The target is a DUF6894 domain-containing protein from the Rhizobium/Agrobacterium group.

Target sequence: MIRLYFHIRQGDRLSKDPEGAEFNDLETARAEAVRSARELLSQRVLNGEEIDGQAFELTSEDGAVVDTVRFRDVLRLHEE

Starting nanobody, numbered sequentially along the chain: QVQLVESGGGSVQAGGSLRLSCAASGSVSSIKVLGWFRQAPGKEREGVAALNKDNGNTYYANSVKGRFTVSLDNAKNTVYLQMNSLKPEDTALYYCAANLFPPPAALNPAMYTYWGQGTQVTVSA

The two are predicted to dock like this:
């Protein structure tokens, strides 16, 4: 079990998760971050709001960022 | 499609109590989590308390544990924050927030989509 904090980065601003959650491994935590990012973006789309460049910074108890999940990377977008 | 209106703020001396209310309207059946957040002037908005509507789980910032209680009246679609043993450091603009999915970090304000306009709480020494 590892404890990870789901902080959200947008530019220079970092919105912190004060509690964290326990996961069996980093892969499971990353899957949760991907699912949550998709859910947050779906609500913004429903509300007609801008989708911006947020990311989860999955952070360990010692403060190290062990994984980054950019919200844009959970979308399937095509270039023209 | 979710509107949130807070009430119950005011001024109180240290050691006093206040109860905040947040009435939800619109697509209220879609709400899965409701939370209380606060922002003092010049500081970042921070999580205070939250409640998961599906399982009844509650979440509290360490600074308010044992003093604040979050609760829900489903019939009125209203979430409450009972604030006891208030301290000057609790002075802030208090916001109600909601999300349609339970977030992995219930006290992280960036995980909430719908927000109220806020109600001021002032605690004097």

All structures and outcomes here are model predictions, and none comes from an experiment.

The first trial makes four swaps in the binder: Y to N at position 59, P to L at 104, N to R at 108 and P to Q at 109. In CDR2, Y59 grazes the target's E19. In CDR3, P104 rests on the target's F6, E32 and S36, N108 hydrogen-bonds to S15 and the F6 backbone, and P109 brushes S15 and K16. The variant shows far poorer predicted binding than the start, which remains the running best. No reliable pose emerges. Losing the N108 hydrogen bonds or the stiffness of two prolines could hurt, but no swap can be singled out.

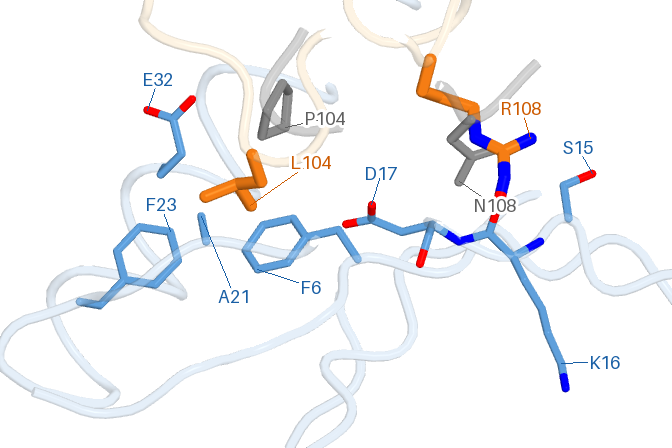
N to R at position 108 and P to L at 104 near the target's F6, S15 and E32, with old side chains gray, new ones orange and target residues blue. Only one of the repeated predictions is pictured each time, with dashes for its possible hydrogen bonds; the text goes by what most predictions agree on, which may be fewer bonds.

Trial 2 swaps S to R at position 30, a CDR1 site with no lasting target contact. Predicted binding drops. The model cannot place the variant with confidence, so contacts offer no explanation.

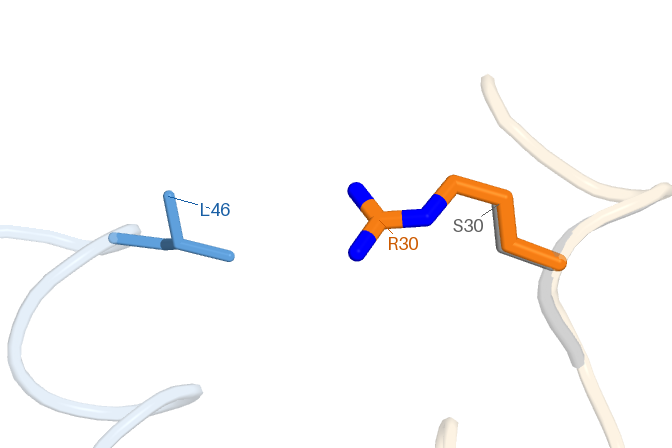
S to R at position 30, laid onto the earlier design's pose, with the target's L46.

Trial 3 swaps L to F at position 100 in CDR3. L100 lies against Q43 on a target helix and hydrogen-bonds to it through the backbone. In this binder, the swap reduces predicted binding. Again the pose is uncertain, leaving the ring's fit unknown.

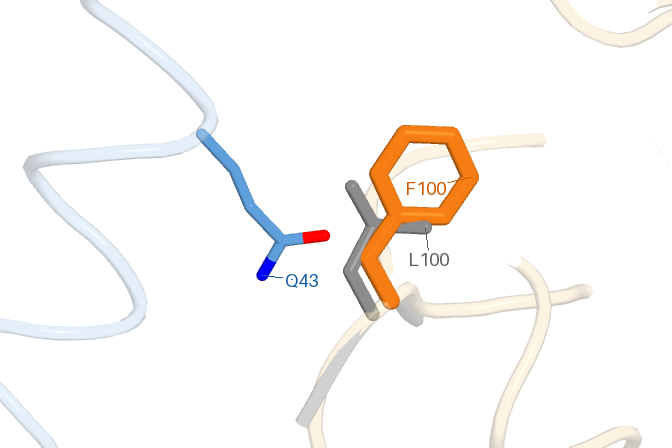
L to F at position 100, beside the target's Q43.

Trial 4 combines N to Y at position 99, P to S at 109, T to S at 113 and Y to L at 114. N99 and T113 hydrogen-bond to the target's Q43, Y114 does so to N47, and P109 skims S15 and K16. The variant shows poorer predicted binding and has no dependable pose. Disturbing several helix contacts at once may be responsible.

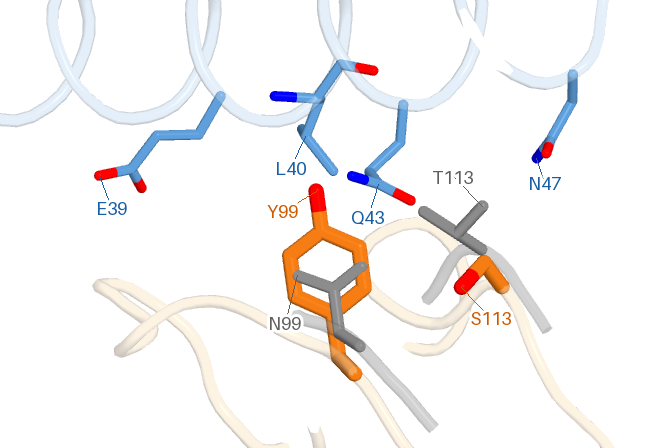
N to Y at position 99 and T to S at 113, with the target's E39, L40, Q43 and N47.

Trial 5 swaps N to F at position 99, F to I at 101, P to L at 104 and N to Y at 108. The old residues reach, respectively, the target's Q43, its E39 and Q43, the patch around F6, and the stretch from S15 to D17. Predicted binding drops sharply, with no trustworthy pose. So much of CDR3 changes that the cause cannot be located.

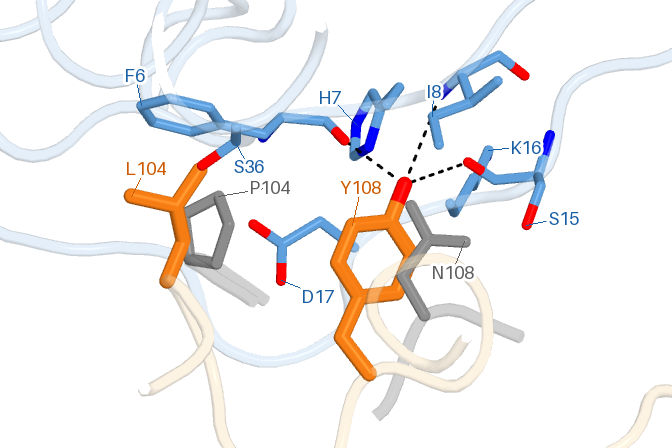
N to Y at position 108 and P to L at 104, with the target's F6, S15, D17 and S36.

Trial 6 brings together S to R at position 30, N to L at 99, L to F at 100 and T to V at 113. S30 makes no regular contact, while the other three all hydrogen-bond to the target's Q43, L100 through its backbone. Together the swaps boost predicted binding, and all four enter the running best.

R30 still has no stable partner, L99 only grazes Q43, F100 keeps the backbone bond and V113 packs against Q43. The binder's F101 gains contact with S36 and L40, and its P102 backbone bonds to R35. Trading polar side chains for nonpolar ones may seat CDR3 better on the helix, though no single swap earns the credit. The swaps at 30 and 100 each scored worse alone, so their context seems to matter.

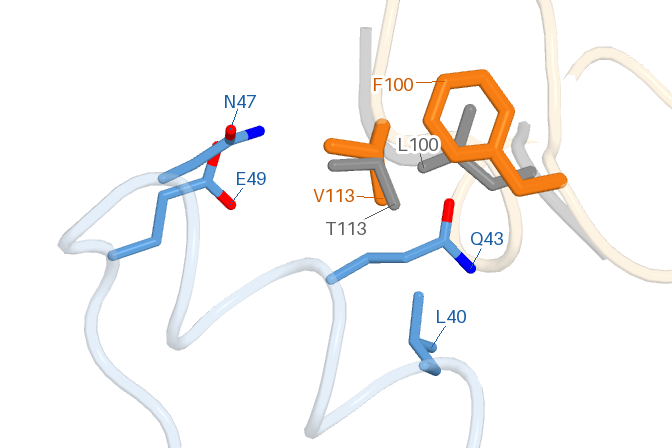
T to V at position 113 and L to F at 100, with the target's L40, Q43, N47 and E49.

Trial 7 swaps P to N at position 102, whose backbone hydrogen-bonds to the target's R35. The variant shows better predicted binding and becomes the running best. N102 merely brushes E32 here, so contacts do not explain the gain. Removing the proline ring may let the loop relax.

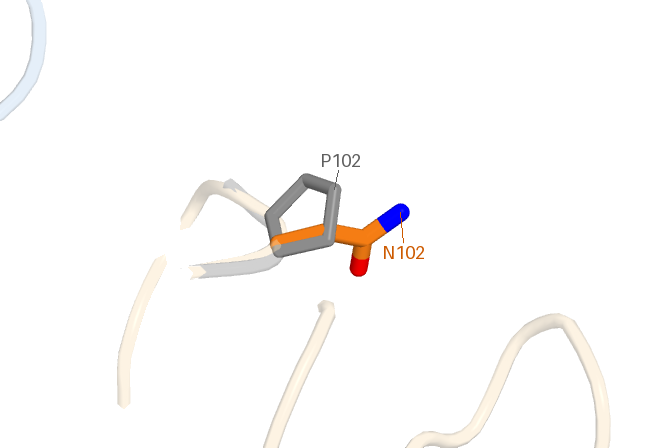
P to N at position 102, with no target residue close enough to be drawn.

Trial 8 swaps A to S at position 105, which sits against D17 in a target loop. Predicted binding drops. Yet S105 hydrogen-bonds to D17 and E19, and the backbones of the binder's A106 and L107 also bond to E19. Stripping water from these acidic groups may cost more than the new bonds return.

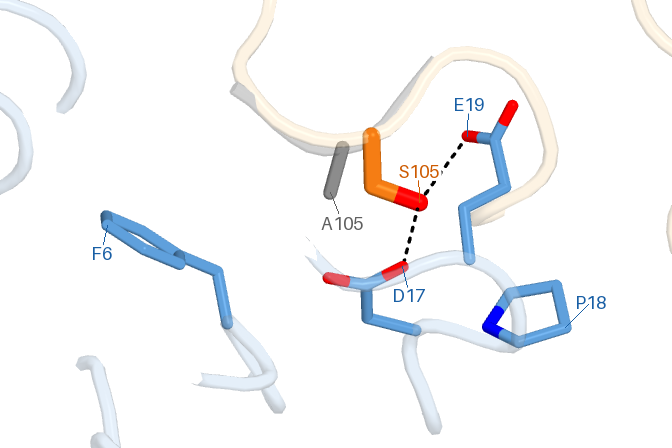
A to S at position 105, with the target's F6, D17, P18 and E19.

Trial 9 swaps L to R at position 99, where leucine has only a glancing contact with the target's Q43. The swap does not appreciably alter predicted binding, and L99 stays. R99 touches Q43 just as lightly. The binder's P103 backbone gains a bond to R35 while F101 and P104 lose S36, changes that may cancel out.

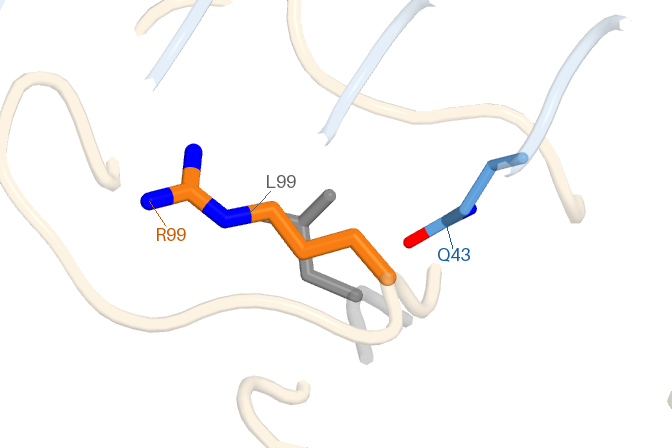
L to R at position 99, beside the target's Q43.

Trial 10 swaps L to F at position 99, again replacing that light touch on the target's Q43. The variant shows far poorer predicted binding. F99 packs against E39, L40 and Q43, but the binder's F101 loses L40 and Q43 and meets R35 instead. The rigid ring seems to displace its neighbor from a better seat, which flexible arginine largely avoids.

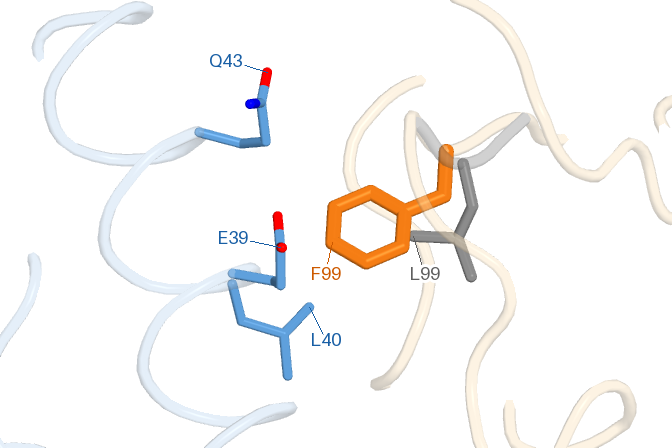
L to F at position 99, with the target's E39, L40 and Q43.

Trial 11 swaps Y to R at position 59, where the tyrosine now lies against the target's E19. Predicted binding rises, and R59 joins the running best. Arginine keeps the packing and adds a salt bridge to E19. Opposite charge is the likely benefit, delivered by a long side chain without changing the CDR3 sequence.

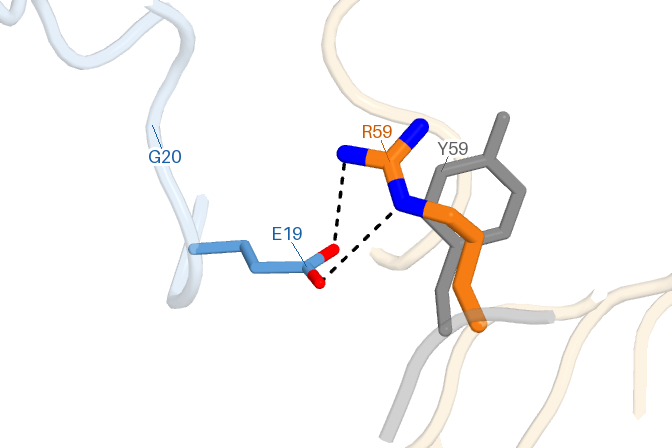
Y to R at position 59, with the target's E19 and G20.

Trial 12 swaps Y to D at position 112, a CDR3 residue that only skims the target's R44. In this binder, the swap greatly reduces predicted binding. D112 finds no steady partner. Although the binder's P104 and M111 pick up contacts, F100 loses its backbone bond to Q43 and V113 loses N47. The tyrosine may help hold the loop in shape.

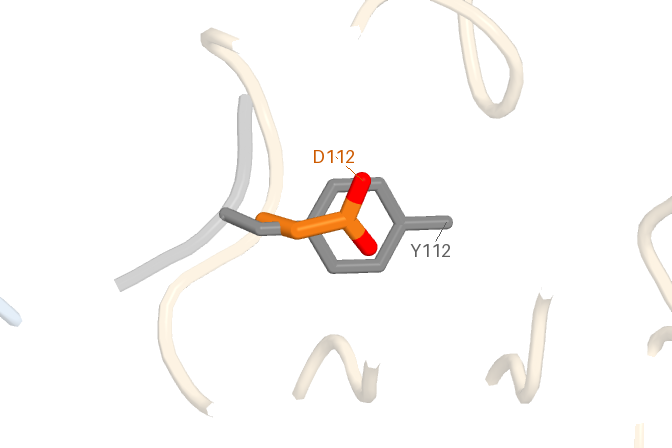
Y to D at position 112, with no target residue near enough to appear.

Trial 13 swaps P to Y at position 104, which rests on the target's F6 and E32. The variant shows poorer predicted binding. Y104 keeps E32 and reaches A21 and F23, but gives up F6. A compact proline probably fits this spot better while also restraining the backbone.

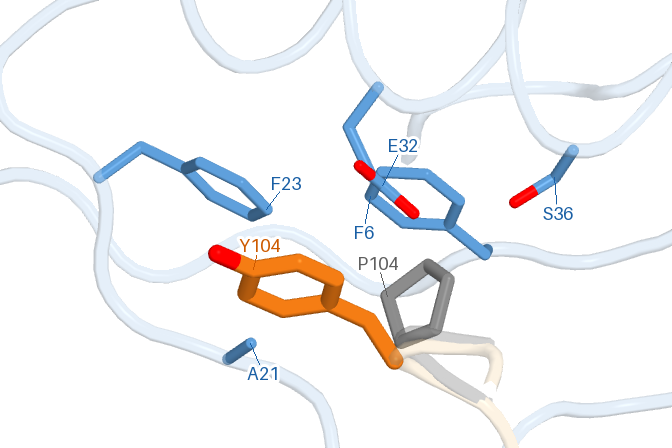
P to Y at position 104, with the target's F6, A21, F23 and E32.

Trial 14 swaps Y to R at position 112, the tyrosine at the fringe of the target's R44. Predicted binding drops steeply. R112 has no lasting contact, the binder's F101 loses Q43, and V113 again loses N47. Since opposite charges fare alike, the missing ring is a likelier cause than the sign of the charge.

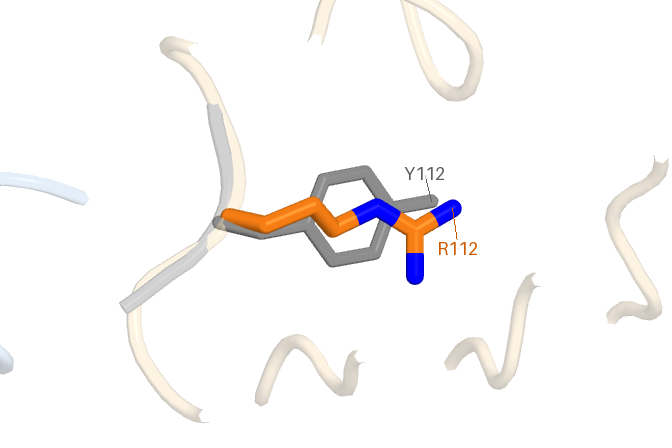
Y to R at position 112, with no target residue within drawing range.

Trial 15 swaps L to Y at position 107, N to W at 108, M to I at 111 and V to Y at 113. L107 covers the target's P18 and E19, N108 bonds to F6 and S15, M111 packs on I8 and F56, and V113 meets Q43, R44 and N47. The combination greatly reduces predicted binding and yields no credible pose. Three bulky rings may overcrowd the interface, but their individual effects are unknown.

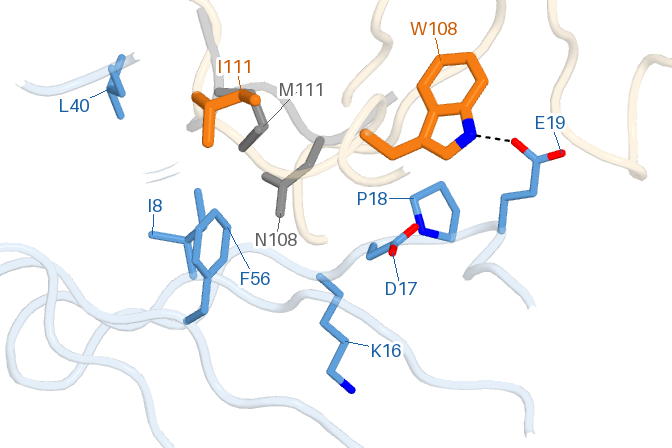
N to W at position 108 and M to I at 111, with the target's I8, K16, D17 and F56.

Trial 16 swaps A to R at position 105, next to the target's D17. The variant shows far poorer predicted binding, and its placement is unresolved. A nearby acid does not guarantee a useful salt bridge. With serine also unfavorable, this site may have room only for something small and nonpolar.

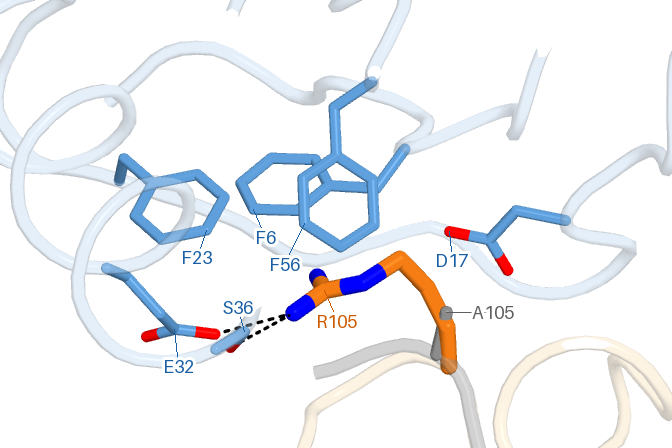
A to R at position 105, with the target's F6, D17, F23 and E32.

Trial 17 swaps M to L at position 111, which packs on the target's strand residues I8 and F56. Predicted binding drops. L111 keeps both partners, but the binder's V113 loses N47. Unbranched methionine may adapt to this hydrophobic patch in a way that branched leucine cannot.

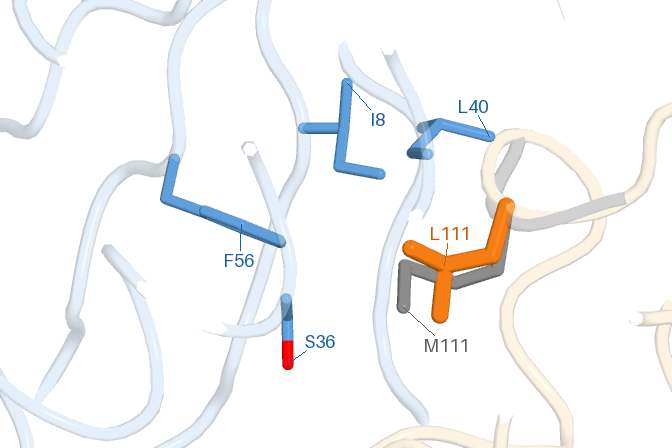
M to L at position 111, with the target's I8, S36, L40 and F56.

Trial 18 swaps F to Y at position 100, which packs on the target's Q43 and bonds to it through the backbone. The swap leaves predicted binding about level, so F100 stays. Y100 makes the same contacts, suggesting that the added hydroxyl has little to do.

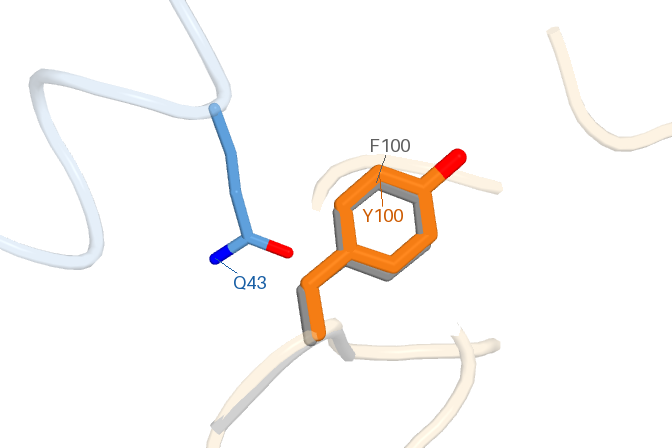
F to Y at position 100, beside the target's Q43.

Trial 19 swaps F to L at position 101, whose ring spans the target's S36, E39, L40 and Q43. The variant shows far poorer predicted binding. L101 reaches only S36 and E39, while the binder's F100 loses its bond to Q43 and V113 loses N47. Leucine appears too small to anchor CDR3 along the helix.

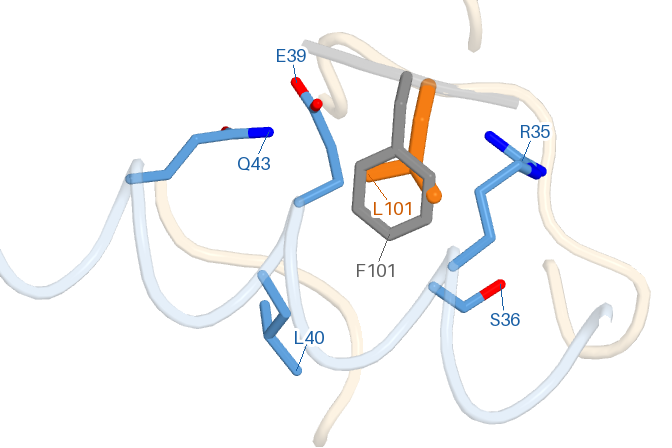
F to L at position 101, with the target's S36, E39, L40 and Q43.

The best design overall comes from trial 11 and carries R30, R59, L99, F100, N102 and V113. Its predicted binding is far better than that of the start, with moderate confidence in the interface. In this model, the N102 backbone bonds to the target's R35, and the binder's framework E44 forms a salt bridge with the target's R13.

Final sequence: QVQLVESGGGSVQAGGSLRLSCAASGSVSRIKVLGWFRQAPGKEREGVAALNKDNGNTRYANSVKGRFTVSLDNAKNTVYLQMNSLKPEDTALYYCAALFFNPPAALNPAMYVYWGQGTQVTVSA

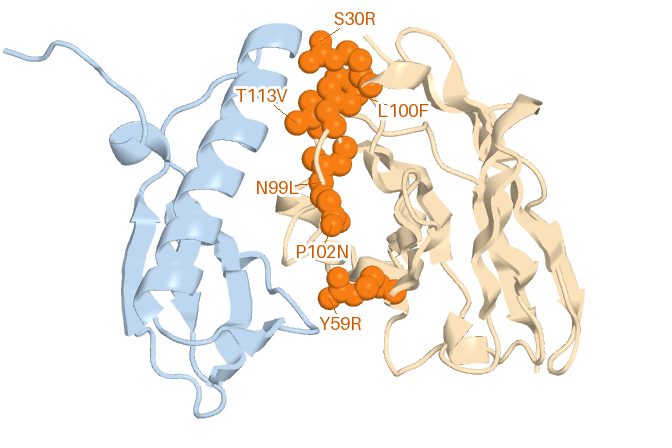
The whole final complex, with the target pale blue, the binder pale orange and side chains that differ from the start as orange spheres.

For this target, the predictions favor a CDR3 that covers both the helix and the adjoining strands. Along the helix, they favor phenylalanine at binder position 101, F or Y at 100, and L or R at 99, with V113 against the target's Q43, R44 and N47. Toward the strands, they favor a compact P104 on the target's F6 and a flexible M111 on I8 and F56. N108 supplies hydrogen bonds, though it is never swapped alone. The target's acidic loop suits a small A105 beside D17 and an arginine reaching E19 from binder position 59. Asparagine is preferred to proline at 102, and Y112 is worth keeping despite its slight contact.

The predictions argue against phenylalanine at 99, a smaller side chain at 101, larger ones at 104 or 105, and either charge at 112. Extra contacts alone are a poor guide, especially when they come at the expense of the binder's hold on the target's Q43 and N47.